Substitutions in a nanobody against an ArsR family regulator

The target was an ArsR family transcriptional regulator from a Candidatus Bathyarchaeota archaeon.

Target sequence: MKLRLVASSILDILEREGAGEEEEIYKQIQRLHGDIDRRMFEELLMCLEIQGLIRVSDLSRDRRRIEPVRSEGWGSSSEI

Starting nanobody, numbered sequentially along the chain: QVQLVESGGGLVQAGGSLRLSCAASGLDSSDNSAGWFRQAPGKEREFVAAIFEVVPTLYADSVKGRFTISRDNSKNTQYLQMNSLKPEDTAVYYCAAYDLSGRSSPRGFKYWGQGTQVTVSS

Co-folded model of the target and the binder:
Amino acid sequence: MKLRLVASSILDILEREGAGEEEEIYKQIQRLHGDIDRRMFEELLMCLEIQGLIRVSDLSRDRRRIEPVRSEGWGSSSEI
Amino acid sequence: QVQLVESGGGLVQAGGSLRLSCAASGLDSSDNSAGWFRQAPGKEREFVAAIFEVVPTLYADSVKGRFTISRDNSKNTQYLQMNSLKPEDTAVYYCAAYDLSGRSSPRGFKYWGQGTQVTVSS
Repeated sequence: MKLRLVASSILDILEREGAGEEEEIYKQIQRLHGDIDRRMFEELLMCLEIQGLIRVSDLSRDRRRIEPVRSEGWGSSSEI
Repeated sequence: QVQLVESGGGLVQAGGSLRLSCAASGLDSSDNSAGWFRQAPGKEREFVAAIFEVVPTLYADSVKGRFTISRDNSKNTQYLQMNSLKPEDTAVYYCAAYDLSGRSSPRGFKYWGQGTQVTVSS
């Protein structure tokens, strides 16, 4: 229910901005949805990555970059 | 060091069932996101199922309704119950564990078992 809305918001941010740092996306998600705890956010990213909708890479030990997968705009319903 | 050991594979007739186990050691219990993947000969490794702490369990469409992933934290063990098995389920099955600190991996899982063979005969 709420998890699908949060996952959709993550993808919308990435479509609009093209890529982002994990921490910045988390802050935007918290502003949009309120009390999204860090564990939930991390597990949602993992679901999106498993489904092939995003890529996650390290910029440094504490910083991660999140990118949309280019062709993901197709029939984009994903399971959470 | 983290170790994952799969067991429970074998030969089974189509329509049958198997239960795979994955015993983990060296993992922090707070990182209990885990999953199963499989690889048939000549094919790329594919996702099967993942169990999380917070978000709902995720299944590949090809196994939904037939497979169930579960976890027993007291034994540090996860399970994959496979029912209504089909010949196309034949593969080496790998368990995997998620590492929140090591997200540079393509699928978010850093630790992998050695695999257990499942063969479904028609």

All structures and binding outcomes here came from computed predictions, and none was measured.

The first mutant carried A50M, V54I and V55Y in CDR2, a change that seemed to hurt predicted binding relative to the starting design. Met50 pressed against the target's Ile50, which alanine had only grazed, and Ile54 kept the contacts of valine. Tyr55 reached the target's Cys47, but both it and the neighboring Pro56 lost the target's Leu3. The added bulk may have fitted this hydrophobic patch poorly, and the starting design remained the incumbent.

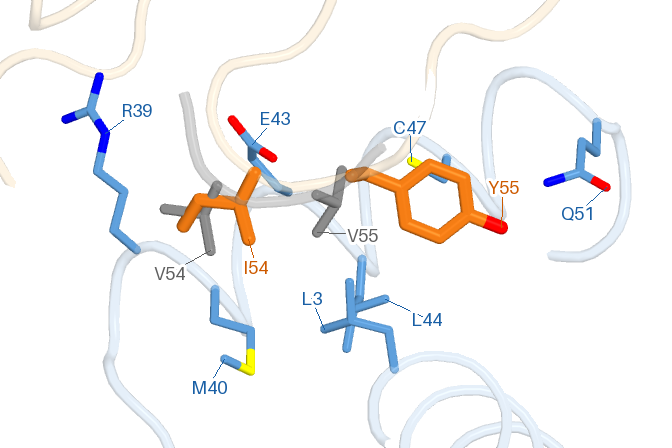
V55Y and V54I are shown with old side chains in gray, new ones in orange, and target residues including Leu3, Glu43 and Cys47 in blue. In every panel, a dashed line is a polar contact in that particular model; a bond that most other predictions lack is treated as absent in the text.

With V55I and F109M in place, the target was predicted to be engaged about as well as by the incumbent, which was retained. Ile55 kept the target's Leu3 and Glu43 but lost Leu44, while Met109 gave up the phenylalanine's packing against the target's Met46 and Ile50. The pose shifted and the binder's Leu100 came to rest on Met46, perhaps offsetting those losses.

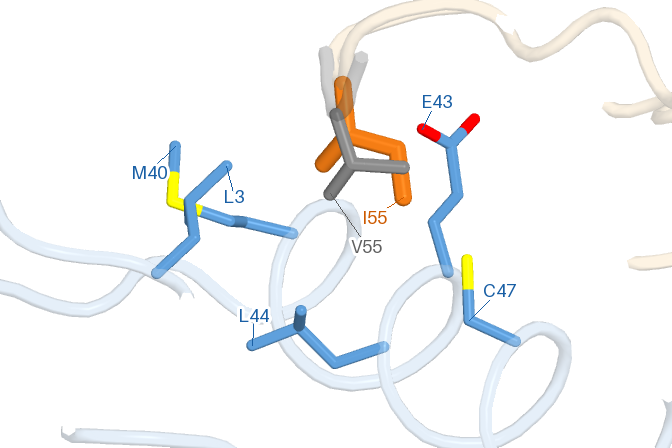
V55I is shown beside the target's Leu3, Glu43 and Leu44.

The computed consequence of P56F and S104N was weakened binding. Pro56 had rested against the target's Leu3, whereas phenylalanine found no lasting partner, and binder position 104 had none before or after. Proline restricts the backbone, so replacing it may have altered the shape of CDR2 as well as removing a contact.

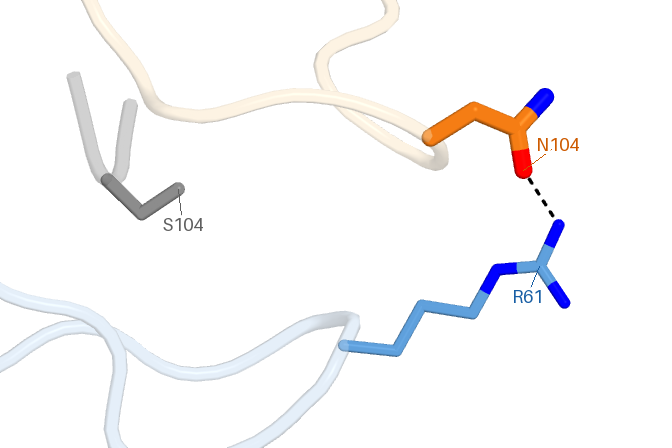
S104N is shown near the target's Arg61, with the old binder laid onto the new pose.

The A50L, F52R and R107H change seemed to hurt predicted binding severely. The mutant could not be placed reliably on the target, so its contacts were unknown. In the incumbent, Ala50 and Arg107 only brushed the target's Ile50, while Phe52 lay across its Glu43, Met46 and Cys47. Putting a charge on that largely nonpolar surface was a plausible cause.

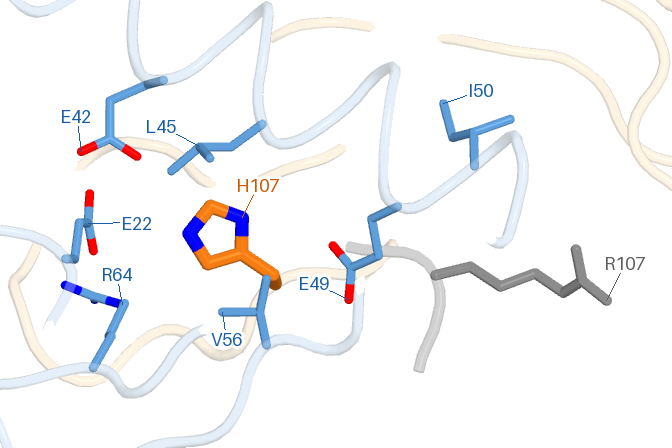
R107H is shown near the target's Glu49, Ile50 and Arg64, with the mutant laid onto the earlier design's pose.

With V55Y, S101G and R103V in place, the modelled target was engaged less well than by the incumbent. Arg103 in CDR3 had formed salt bridges with the target's Glu42 and Glu49. Valine lost both, instead touching the target's Asp62 and making a backbone hydrogen bond to Arg64, while Gly101 lost a marginal contact. Tyr55 kept the target's Leu3 this time, so loss of that contact could not explain both tyrosine mutants.

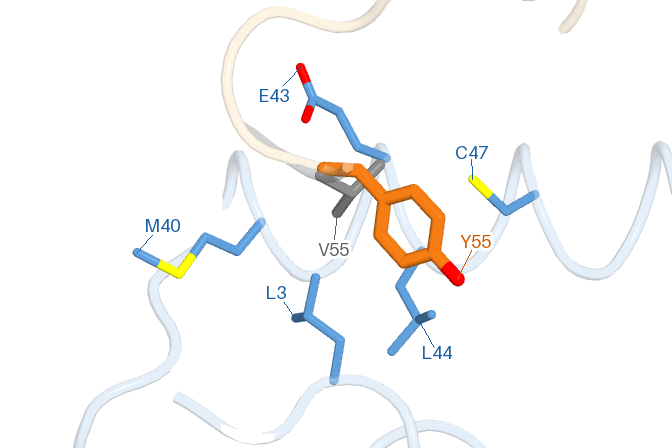
V55Y is shown among the target's Leu3, Leu44 and Cys47.

The predicted consequence of V55L, L100Q and S104H was preserved binding, and the incumbent stayed. Leu55 reproduced the contacts of valine with the target's Leu3, Glu43 and Leu44, suggesting room for another aliphatic side chain. Binder positions 100 and 104 made little contact in either form. The binder's Leu58 lost its packing, but its Gly108 gained a backbone hydrogen bond to the target's Glu49.

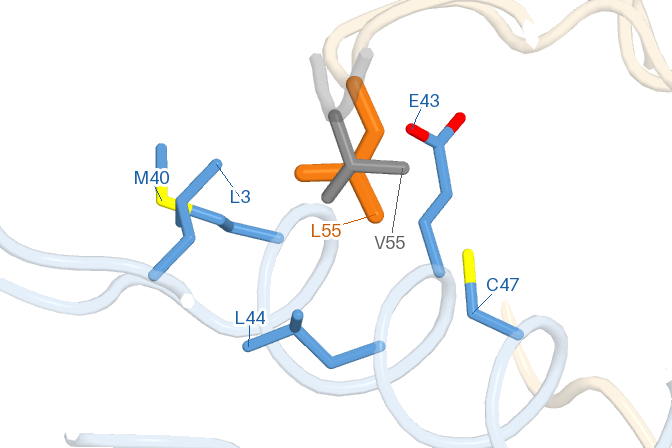
V55L is shown with the target's Leu3, Glu43 and Leu44.

The F52E, Y98R and S104L change seemed to do great harm in the prediction, which yielded no trustworthy arrangement of the complex. Phe52 and Tyr98 had both leaned on the target's Met46, whereas Ser104 had no regular partner. Charged groups probably made poor replacements for two rings around a methionine, and Glu52 might also have been repelled by the target's Glu43.

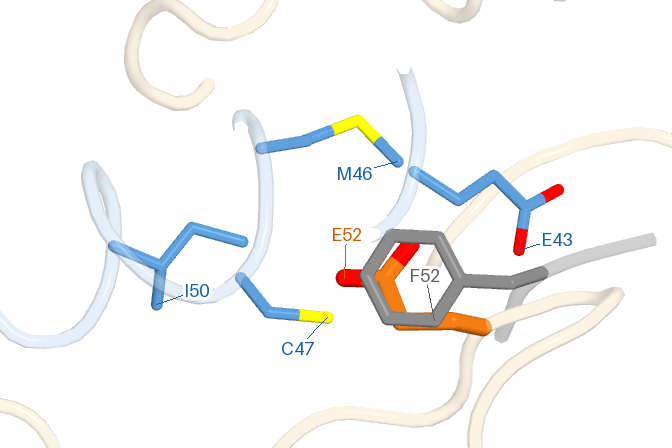
F52E is shown with the target's Glu43, Met46, Cys47 and Ile50.

With F52L, V54L and R107G in place, predicted engagement was worse than the incumbent's. Leu52 still met the target's Glu43 and Met46 but no longer reached Cys47. Leu54 kept the partners of valine, and Gly107 remained peripheral. The pose shifted, taking the binder's Val55 off the target's Leu3 and Leu44, and its Leu58 off Ile50. Shape may therefore have mattered alongside hydrophobicity.

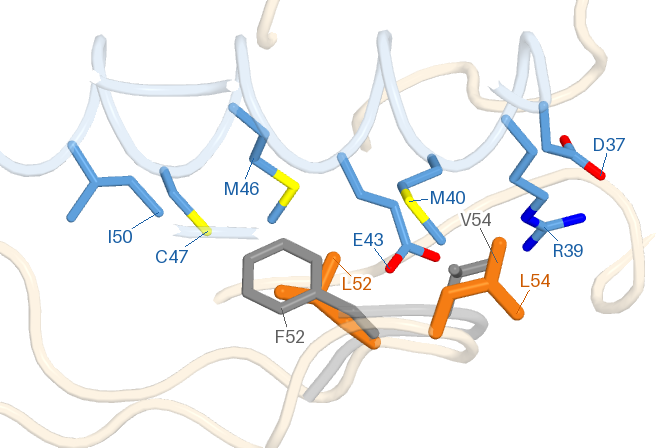
V54L and F52L are shown against the target's Met40, Glu43, Met46 and Cys47.

The expected consequence of E53D, Y98W and L100M was essentially unchanged binding, so none was carried forward. Asp53 added a salt bridge to the target's Arg39 but also sat close to its negatively charged Glu43, and the two effects may have cancelled. Trp98 kept the target's Met46, and both Trp98 and Met100 gained packing against its Glu42, without any net benefit.

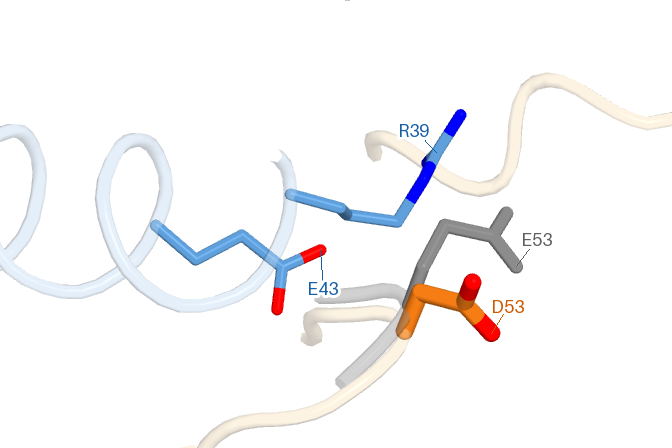
E53D is shown with the target's Arg39 and Glu43.

The V54Q and T57S change seemed to help predicted binding, and this mutant became the incumbent. Gln54 gave up packing against the target's Glu43 but kept the backbone hydrogen bond to it, along with the contacts to Arg39 and Met40. Its longer, polar side chain also formed a hydrogen bond with the target's Asp37. That bond offered one explanation, although Ser57, which like threonine made no persistent contact, could have acted indirectly.

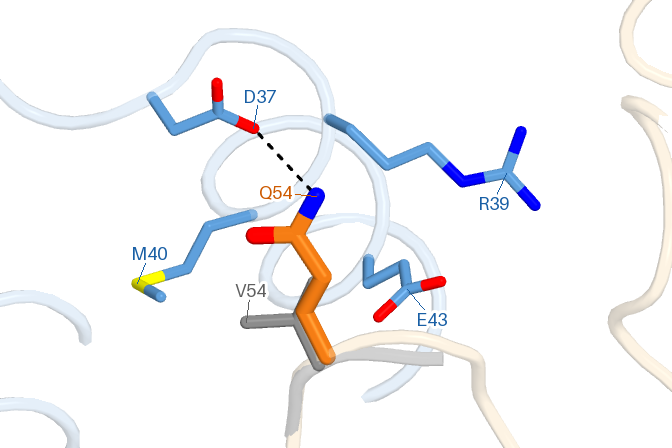
V54Q is shown with the target's Asp37, Arg39, Met40 and Glu43.

With F52M, R103I and F109I in place, the target was predicted to be engaged far worse than by the new incumbent. There, the binder's Phe52 and Phe109 both touched the target's Ile50. Met52 kept its other partners but lost this one, and Ile109 lost it too. Arg103 had by now been only skimming the target, so removal of the two rings looked the likelier cause.

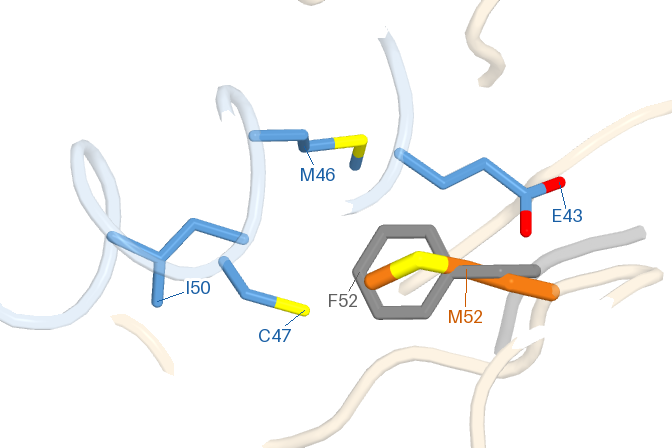
F52M is shown beside the target's Glu43, Met46, Cys47 and Ile50.

The computed consequence of D31Y, S33P and Q54V was strengthened binding, and all three entered the incumbent alongside Ser57. In CDR1, Asp31 had hardly reached the target's Arg39, whereas Tyr31 lay against it and made a backbone hydrogen bond. Aromatic rings often pair well with arginine. Pro33 kept the serine's contact with the target's Met46 and may have stiffened the loop. Restoring Val54 traded the bond to the target's Asp37 for packing against Glu43, so that bond was dispensable here.

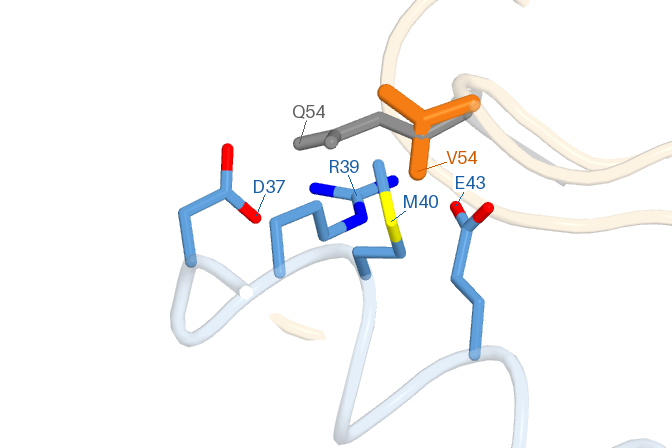
Q54V is shown with the target's Asp37, Arg39, Met40 and Glu43.

The F52Y, V54I and Y98W change seemed to hurt modelled binding badly. All three residues kept their predecessors' partners, and only the binder's Leu100 lost its contact with the target's Met46. The contacts did not explain so large a drop, though three larger side chains might have crowded the interface.

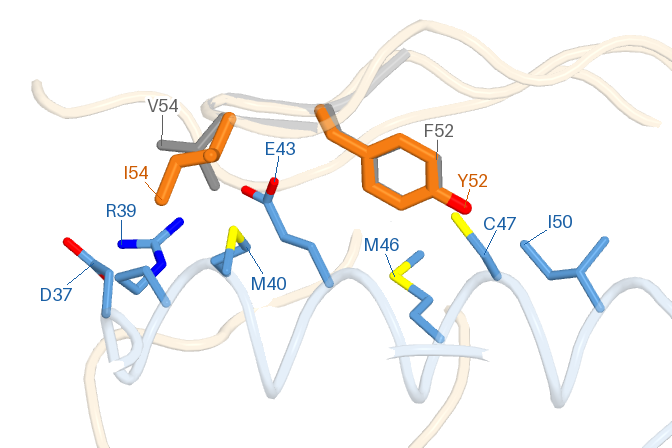
V54I and F52Y are shown along the target's Arg39, Met40, Glu43 and Met46.

With Y98W, S105K and G108W in place, predicted engagement fell below the incumbent's. Trp98 stayed on the target's Met46, and Trp108 settled against Glu49, which glycine had scarcely met. Ser105 had lain against the target's Arg64, but Lys105 held no contact, possibly because the positive charges repelled. Replacing glycine may also have restricted the CDR3 backbone.

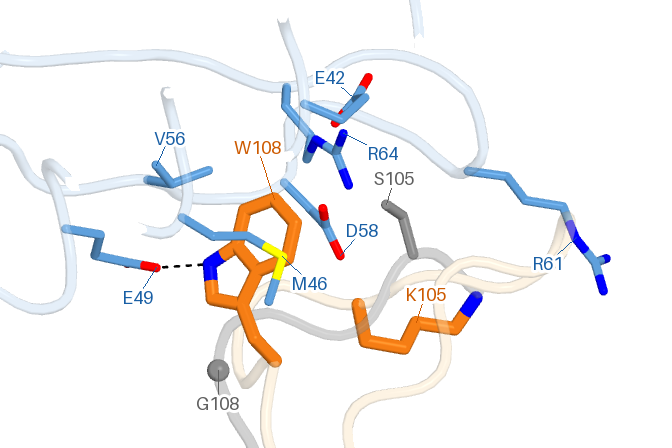
S105K and G108W are shown near the target's Glu49, Arg61 and Arg64.

The predicted consequence of Y31D, P33R and V55T was weakened binding. Asp31 lost the tyrosine's hold on the target's Arg39. Arg33 gained a salt bridge and Thr55 a hydrogen bond, both to the target's Glu43, but Thr55 lost Leu44 and the pose moved. The new polar bonds apparently did not repay the lost packing.

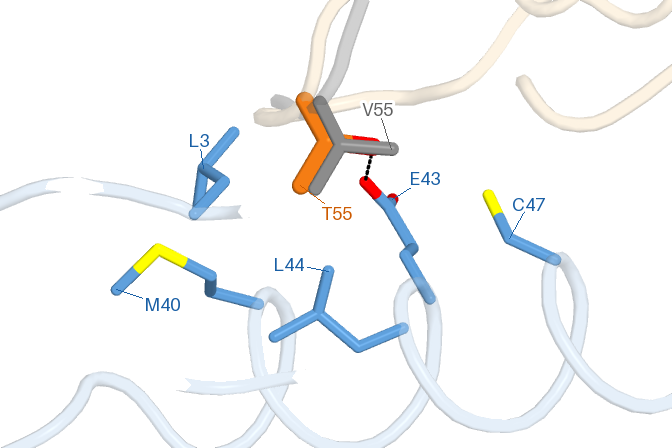
V55T is shown among the target's Leu3, Glu43 and Leu44.

The A50V and S105Q change seemed to hurt computed binding. Val50, like alanine, only grazed the target's Ile50. Gln105 touched the target's Asp58 in place of Arg64, and the binder's Arg107 came close to that same Arg64, a potentially repulsive pairing. Both longer replacements for Ser105 had thus lost its contact, hinting that a small residue fitted better.

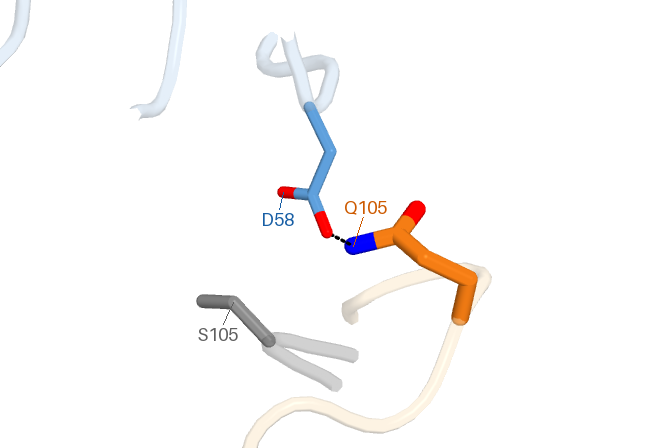
S105Q is shown beside the target's Asp58, with the old binder laid onto the new pose.

With V54I and L58V in place, the target was predicted to be engaged far worse than by the incumbent. Leu58 had rested on the target's Cys47, Ile50 and Gln51, which the shorter valine could hardly reach. The binder's Glu53 and Leu100 also lost packing. Shortening Leu58 was the most visible explanation, but Ile54, despite unchanged contacts, had appeared only in mutants that fared worse and could have contributed.

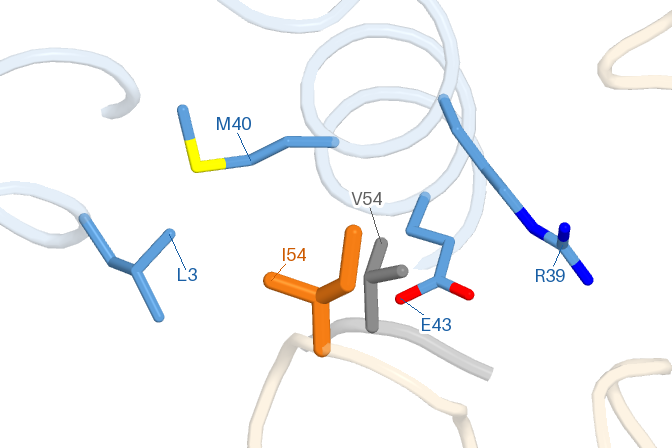
V54I is shown with the target's Leu3, Arg39, Met40 and Glu43.

The best design overall carried D31Y, S33P and T57S, and was predicted to bind far better than the start, with a confidently modelled interface.

Final sequence: QVQLVESGGGLVQAGGSLRLSCAASGLDSSYNPAGWFRQAPGKEREFVAAIFEVVPSLYADSVKGRFTISRDNSKNTQYLQMNSLKPEDTAVYYCAAYDLSGRSSPRGFKYWGQGTQVTVSS

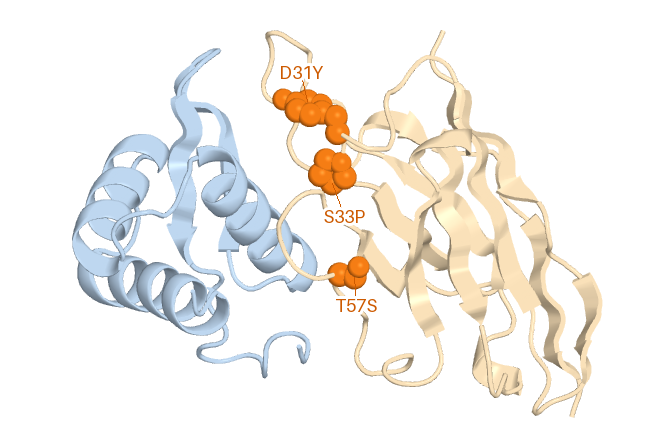
The final complex is shown with the target in pale blue, the binder in pale orange, and side chains that differ from the start as orange spheres.

The predictions favored a binder that covered the target's helical face from Arg39 to Gln51 with closely fitting, mostly nonpolar side chains. CDR2 carried the core. Phe52 lay over the target's Met46 and Cys47, the backbone of binder residues 53 to 55 hydrogen bonded to Glu43, Pro56 met Leu3, and Leu58 reached Ile50 and Gln51. Binder position 54 accommodated valine or glutamine, and position 55 valine, leucine or isoleucine. Around this core, Tyr31 engaged the target's Arg39, while Pro33, Tyr98 and Leu100 gathered on its Met46, Phe47 and Phe109 on its Ile50, and the small Ser105 on its Arg64.

The predictions disfavored every mutant that replaced the binder's Phe52, even with tyrosine. They also went against mutants with isoleucine or leucine at binder position 54, tyrosine or threonine at 55, phenylalanine at 56, valine at 58, or larger residues at 50 or 105. Because substitutions always came in groups, these preferences remained inferences. Overall, the predictions favored keeping the snug CDR2 packing intact and adding contacts at its edge.